# Nanobody design review: a YfbM family protein from Roseateles

Target, a YfbM family protein from unclassified Roseateles (possibly one domain of it): MGLYASFRPIDEDTAQSLRDDPEAIERLYDEEEEIEDPADLGIVDVDKAWHGLHFLLSAIAEAAGAGEDAPLAQAVLGGDPVSEDEDVRVLDAAKVREIADALATITEDQLRQAFDPEAMAAADIYPDIWVRDGEEALDYLLHYFPALAGFYRATAASGRGALLSIG

Starting nanobody: QVQLVESGGGLVQAGDSLRLSCAASGLRFRLSTLGWFRQAPGREREFVASINMLGKTRYGTDSVKGRFAISRDNAKNTMYLQMNSLKPEDTAVYYCAARDMANVLGNFQYWGQGTQVTVSS

Computed backbone of the complex, before any changes:
């Protein structure tokens, strides 16, 4: 089984509860499983594309002279951790809007230009398919980018923060 | 804060084996690339071995490959270096190192203070 990344919109009260009480995450997941369809909750999963997307967006930000704190560099692996044992992070609504705005400016050509299989392999970008699969691996990333951008656009429009997880 | 602590160094005879450990805290261990480096007196620090989050290993020189084995135990947040058939030229301070998943530059960000390995002839 692989490592998959999920994106969930959360309201400000929920985000604050998670920052204050690490165990609140389990209650949130339990409530979600019992009551609602993930798609109806605005939850998006980008499969194993998360690390590759992070690489491309970070490279685009760096080319524009921005650092690790740039909104693009935070879209996949940003946020404040709320769990020691699991990769779970929260973004407030203001940061979600910043990231949504930044992602809206990204073109397919920029993503293609950022794709660098040798650099990705050297940086141990999960799941290490970049040199092996070449353009097919790029197509895989391009397939999931709209889902990532769509998550941020919809979540920003609803004025909410986000919960990011890899598991 | 991220801390890496090496242990298991010491004085051994040529031909002996030794196992180094690196205990990590303050990082997402299972989502990090981990490595060992060594530095002999008067020489530059050199790459010994690394192991990524998929368990894929890399070794620095042919003389290390086949004698040394890097491994990781994600449940214990600990990395190991098994060193067999030790030679006097393996004498060095051995450092563990780590790189977080968000780092796209490929360089190691975090370093331990090192453990001395001395191999007498």
């Amino acid at each position: 089984m692989g490592l998959y990344a999920s994106f969930r919109p959360i309201d400000e009260d929920t985000a604050q509860s998670l920052r204050d009480d690490p165990e609140a995450i389990e209650r949130l997941y339990d409530e979600e499983e019992e009551i609602e369809d993930p798609a109806d909750l605005g939850i998006v999963d980008v499969d194993k594309a998360w690390h590759g997307l992070h690489f491309l967006l970070s490279a685009i930000a760096e080319a524009a002279g921005a650092g690790e704190d740039a909104p693009l560099a935070q879209a996949v692996l940003g946020g404040d951790p709320v769990s020691e044992d699991e990769d779970v992070r929260v973004l407030d609504a203001a940061k979600v809007r910043e990231i949504a705005d930044a992602l809206a400016t990204i073109t397919e050509d920029q993503l293609r230009q950022a794709f660098d299989p040798e650099a990705m392999a050297a940086a141990d970008i999960y799941p290490d398919i970049w040199v092996r699969d070449g353009e097919e691996a790029l197509d895989y990333l391009l397939h999931y980018f709209p889902a990532l951008a769509g998550f941020y656009r919809a979540t920003a429009a609803s004025g909410r923060g986000a919960l990011l997880s890899i598991g | 804060q991220v801390q890496l602590v090496e242990s298991g160094g010491g004085l051994v005879q040529a031909g002996d084996s030794l196992r180094l450990s690196c205990a990590a805290s303050g990082l997402r261990f299972r989502l990090s690339t981990l490595g060992w480096f060594r530095q002999a007196p008067g020489r530059e620090r050199e790459f010994v071995a690394s192991i990524n989050m998929l368990g894929k290993t890399r070794y620095g020189t042919d003389s290390v490959k086949g004698r040394f084995a890097i491994s990781r135990d994600n449940a214990k947040n600990t990395m190991y270096l098994q060193m067999n058939s030790l030679k006097p030229e393996d004498t060095a301070v051995y450092y563990c190192a780590a790189r977080d998943m968000a780092n796209v530059l490929g360089n190691f960000q975090y370093w331990g203070q090192g453990t001395q390995v001395t191999v007498s002839s």

The site has a largely hydrophobic patch, formed by target W50, H51, H54, F55, L77 and I166, and two acidic stretches. One runs from E84 to D87, and the other, from A122 to D128, includes D124 and the aromatic Y126. Numbering is sequential along each chain and follows no antibody scheme.

The nanobody's CDR3 covers the patch, CDR1 reaches target D85 and D87, and CDR2 lies against target Y126 and D128. All three loops meet at target D124. Every structure and binding effect described here is computed, and none has been measured.

Each variant is built on and compared with the reference, the best design so far, which is initially the starting nanobody.

## 1. R99->Y

With R99->Y in CDR3, predicted binding is essentially unchanged, and the reference stays. The arginine forms a salt bridge with target D124 and a hydrogen bond to the backbone of target A123. Tyrosine only grazes them, and binder T33 also loses its hydrogen bond to D124. The contacts do not explain why these losses cost so little.

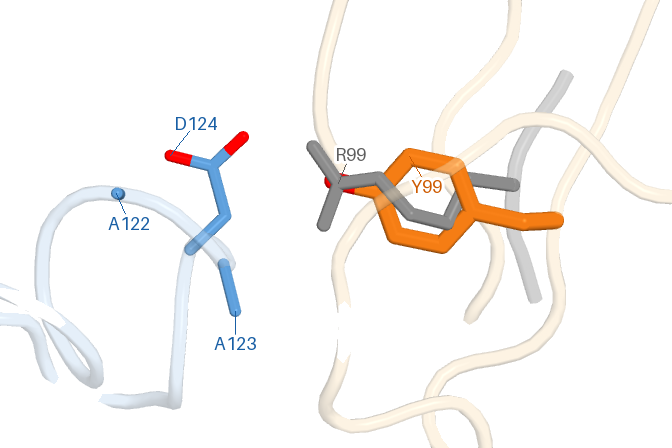
R99->Y beside target A122, A123 and D124, with the old side chain in gray, the new one in orange and target residues in blue. In every panel, a dashed line is a polar contact in that particular model; the text counts only contacts that most of the models share.

## 2. R28->D and L31->V

The CDR1 mutations R28->D and L31->V reduce predicted binding and are dropped. Both original side chains rest against target D87. Afterwards, binder D28 has no stable contact and V31 only brushes target L3, although binder M101 picks up D87. An added negative charge near an acidic stretch and a shorter hydrophobic side chain could each be responsible.

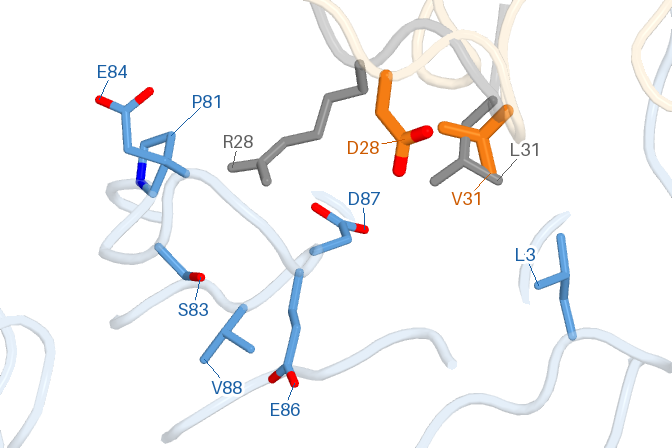
R28->D and L31->V, with target residues including L3, E84, E86 and D87.

## 3. R58->K and V104->T

Combining R58->K in CDR2 with V104->T in CDR3 improves the modelled interface, and this variant becomes the reference. Binder R58 has no stable contact, while lysine lightly touches target A121, A122 and D124. Threonine keeps the valine's packing against target F55 but loses target S58. Its hydroxyl may suit a partly exposed position, but the contacts offer no clear explanation, and neither mutation can be credited alone.

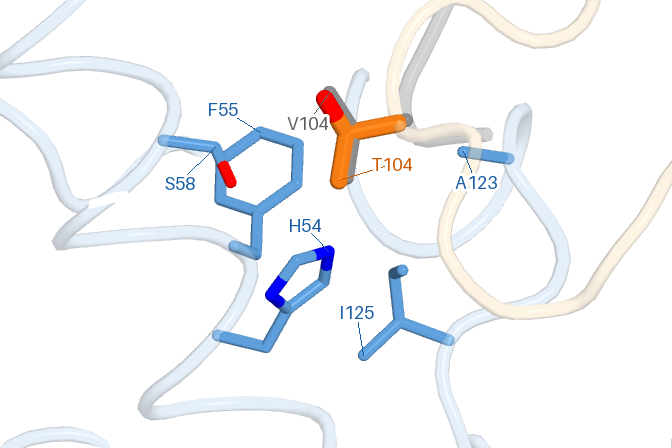
V104->T among target H54, F55, S58, A123 and I125.

## 4. L54->W and K58->E

Predicted affinity falls sharply with L54->W and K58->E in CDR2, so neither is kept. In the reference, binder L54 lies against target Y126 and P127, and K58 is near target D124. The variant cannot be placed reliably on the target, leaving its contacts unknown. Repulsion between the new glutamate and D124 is a plausible cause, though this pair does not separate charge from the tryptophan's bulk.

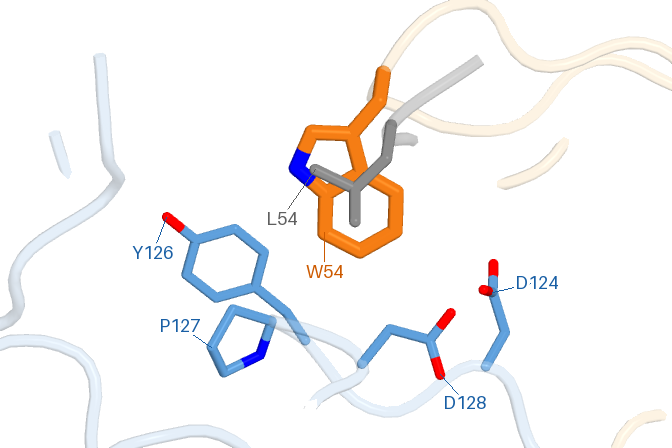
L54->W, with target D124, Y126, P127 and D128.

## 5. G106->F

The modelled interface deteriorates with G106->F in CDR3, and the glycine stays. It skims target A122 and A123, whereas phenylalanine presses against A122. Elsewhere, binder R30 gains a salt bridge with target D87, and binder L54 loses target P127. A large side chain may disturb a loop shape that glycine permits, outweighing the added contact.

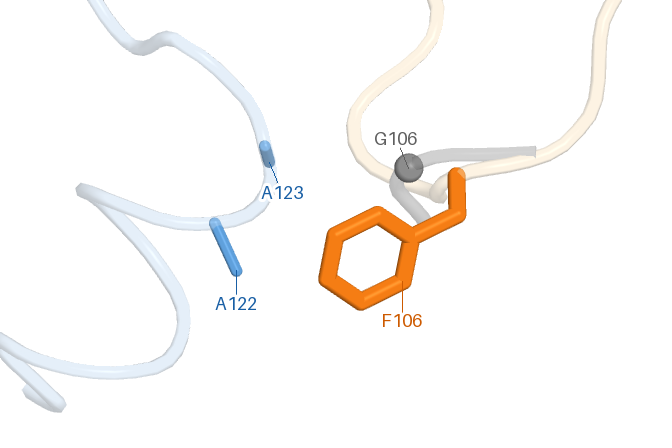
G106->F next to target A122 and A123.

## 6. N52->D and G106->L

Together, N52->D in CDR2 and G106->L in CDR3 lower predicted affinity, and both are discarded. Binder N52 hydrogen-bonds to target D124, and aspartate replaces that bond with a close approach of like charges. Leucine settles against target A122 and A123, and binder K58 gains a salt bridge with D124. Repulsion, loss of glycine's flexibility or both may outweigh these gains.

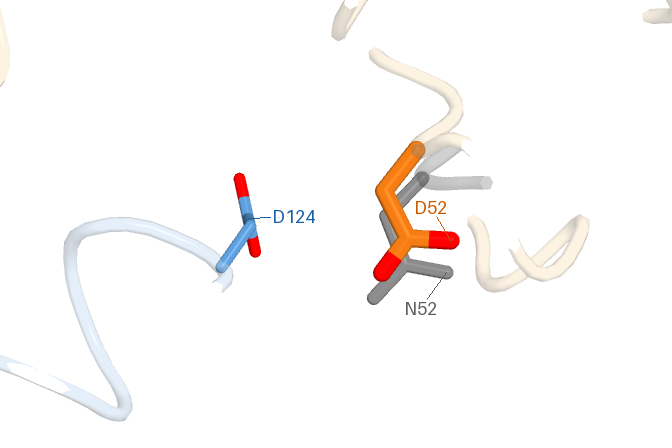
N52->D beside target D124.

## 7. L54->E

Predicted binding is improved by L54->E in CDR2, which joins the reference. Leucine contacts target Y126 and P127. Glutamate still lies against Y126 and adds a hydrogen bond to the backbone of target D128. Its methylene groups probably preserve useful packing while its carboxylate accepts a bond from the main chain, which would explain how an acid fits beside an acidic residue.

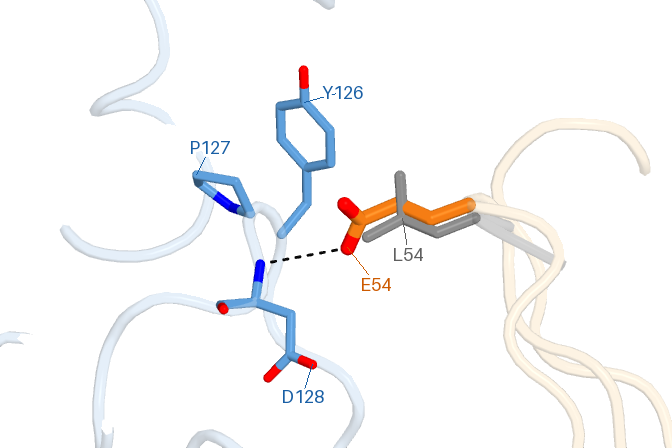
L54->E with target Y126, P127 and D128.

## 8. M101->A

With M101->A in CDR3, predicted affinity rises, and the mutation is carried forward. Alanine gives up the methionine's packing against target W50, L77 and I166 but keeps the backbone hydrogen bond to target H51. Binder R99 also loses its packing against target A123.

The gains appear in CDR1. Binder R28 now rests on target L77 and hydrogen-bonds to its backbone, while binder R30 bonds to the backbone of target I166. Removing the long side chain seems to let a neighbouring loop settle onto the patch.

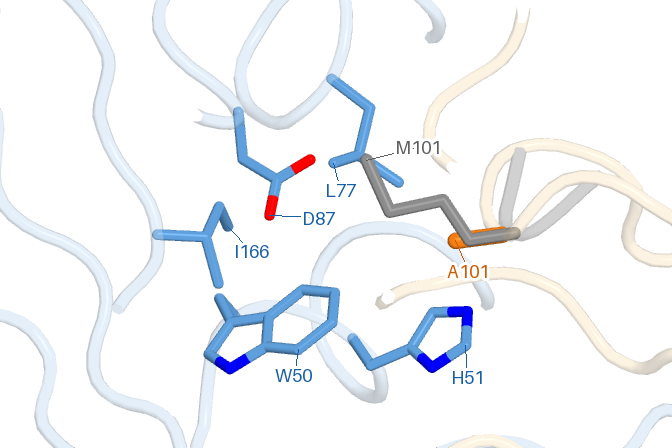
M101->A among target W50, H51, L77, D87 and I166.

## 9. R28->Y and T104->I

Pairing R28->Y in CDR1 with T104->I in CDR3 leaves predicted binding about the same, and the reference stands. Tyrosine gives up the arginine's contacts with target L77 and the like-charged R89. It lies instead against target E86 and D87, bonding to the D87 backbone. Isoleucine extends the threonine's contact with target F55 to S58 and A59. Binder R99 regains target A123, while binder A102 loses target L77. These gains and losses may cancel.

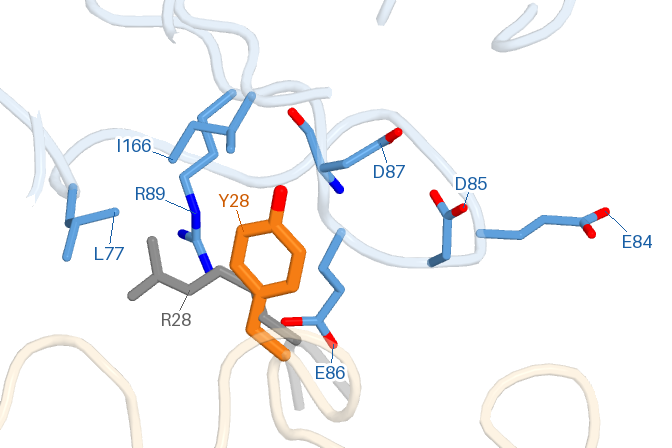
R28->Y, with target residues including L77, E86, D87 and R89.

## 10. K58->N

Predicted affinity holds steady with K58->N in CDR2, which is not adopted. The lysine only grazes target D124, and asparagine has no lasting contact, so there is apparently little to lose by removing this positive charge.

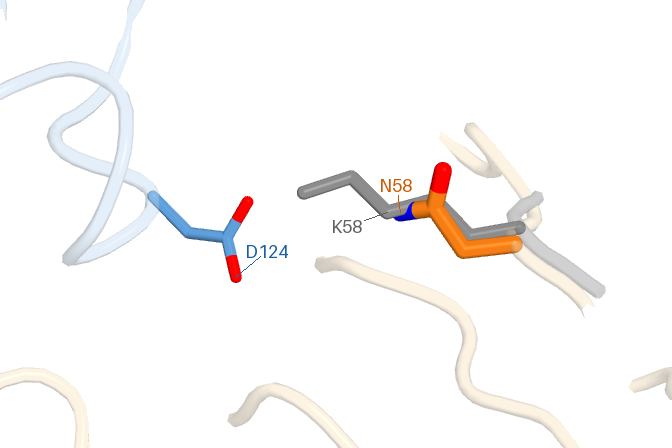
K58->N near target D124.

## 11. E54->W

E54->W in CDR2 makes no clear difference to predicted binding, so glutamate remains. Tryptophan spreads over target D124, I125, Y126 and D128 but lacks the hydrogen bond to the D128 backbone. Binder R99 gains a bond to the backbone of target A123, while binder R30 loses its bond to target I166. Broader packing may offset the lost polar contacts. This tolerance also points toward K58->E as the problem in variant 4, although the backgrounds differ.

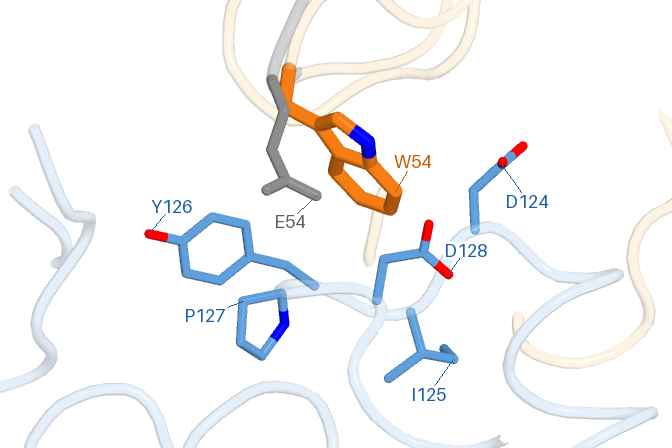
E54->W alongside target D124, I125, Y126, P127 and D128.

## 12. K58->R

Restoring the starting CDR2 residue with K58->R leaves predicted affinity level, and lysine is retained. Where lysine skims target D124, arginine now forms a salt bridge with it and bonds to the backbone of target A121. Such bonds may earn little if they compete with water. The result hints that V104->T mattered more in variant 3, without testing it alone.

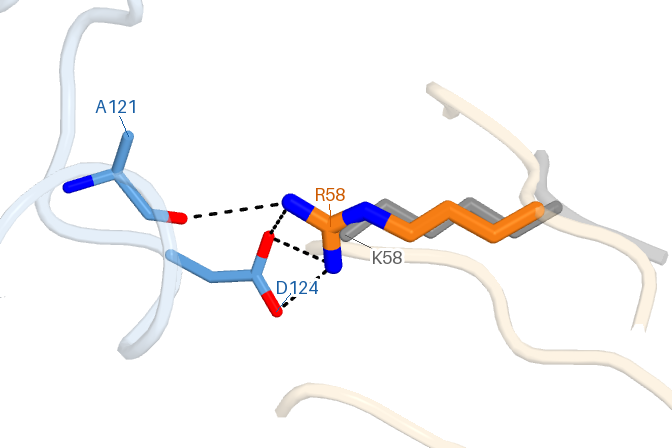
K58->R with target A121 and D124.

## 13. L31->N

Predicted binding is reduced by L31->N in CDR1, and leucine is kept. In the reference it nestles against target W50, D87 and I166. Asparagine hydrogen-bonds to D87 and stays against it but loses W50 and I166, and binder R30 loses its bond to the I166 backbone. The new polar contact apparently cannot replace the hydrophobic packing.

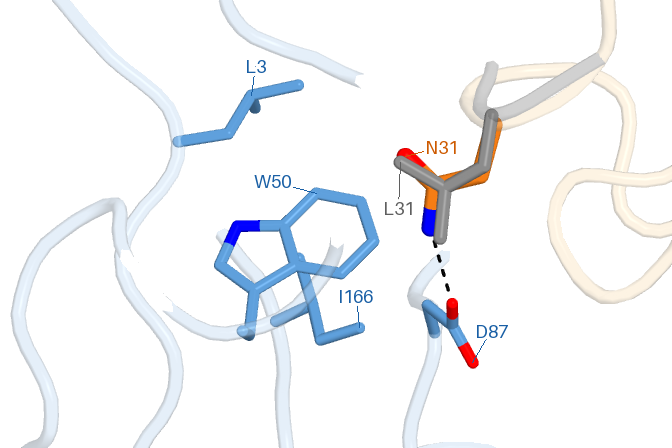
L31->N among target L3, W50, D87 and I166.

## 14. G26->L

The modelled interface is about as good with G26->L in CDR1 as without it, so the reference is unaltered. Glycine brushes target E84, and leucine makes similarly faint contact with target E86. The position seems too peripheral for a hydrophobic side chain to become buried.

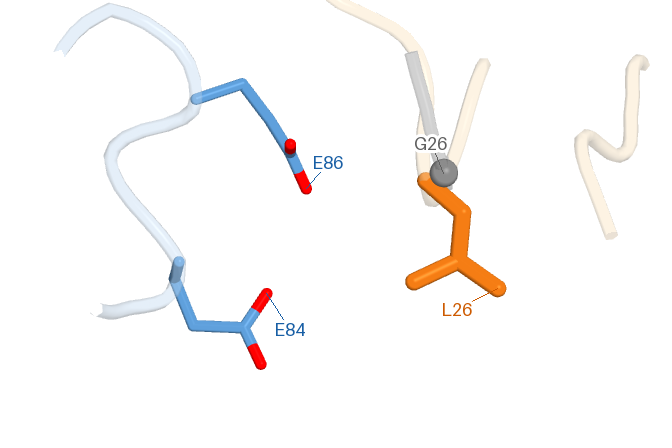
G26->L near target E84 and E86.

## 15. G26->Q

With G26->Q in CDR1, predicted binding is unchanged, and glycine stays. Its faint contact with target E84 disappears, and glutamine finds no consistent partner, probably remaining in solvent.

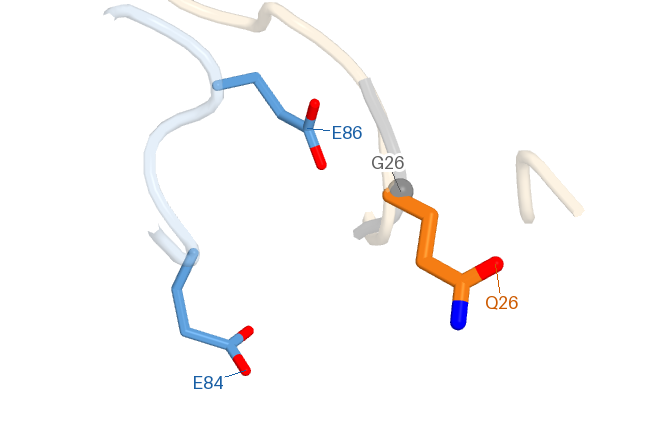
G26->Q near target E84 and E86.

## The resulting design and what the target favors

The best design carries L54->E, R58->K, M101->A and V104->T. Its predicted binding is greatly improved over the start, and its interface is modelled with confidence.

Final sequence: QVQLVESGGGLVQAGDSLRLSCAASGLRFRLSTLGWFRQAPGREREFVASINMEGKTKYGTDSVKGRFAISRDNAKNTMYLQMNSLKPEDTAVYYCAARDAANTLGNFQYWGQGTQVTVSS

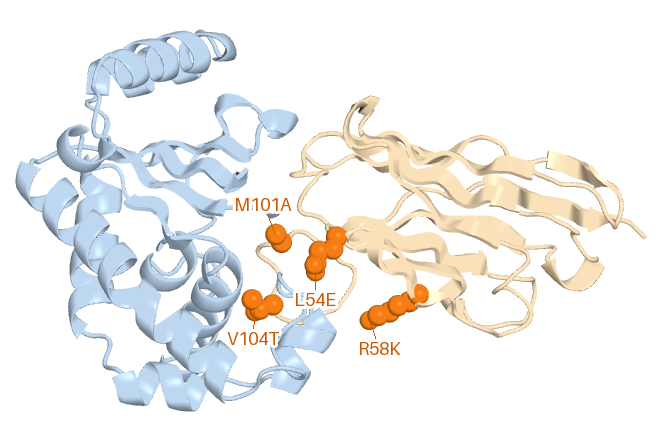
The whole final complex, with the target in pale blue, the binder in pale orange and the side chains that differ from the start as orange spheres.

At the hydrophobic patch, the predictions favor a compact CDR3. Binder A101 and A102 hydrogen-bond through their backbones to target H51 and H54, and binder T104 rests on target F55. A small side chain at 101 appears to make room for CDR1, where leucine suits position 31 against target W50 and I166. Binder R28 reaches target L77, and binder R30 pairs with target D87.

Around target D124, the favored arrangement is polar or positive, with binder T33, N52 and R99, although tyrosine is tolerated at 99. Binder M53 and E54 cover target Y126, and binder K56 pairs with target D128. Position 54 does about equally well with a glutamate that bonds to the backbone or a tryptophan that packs broadly. Binder position 26 accepts glycine, leucine or glutamine, and 58 accepts lysine, arginine or asparagine.

The predictions disfavor asparagine at binder position 31 and bulk at 106. They also caution against valine at 31 and acids at 28, 52 and 58, though that evidence comes only from paired mutations.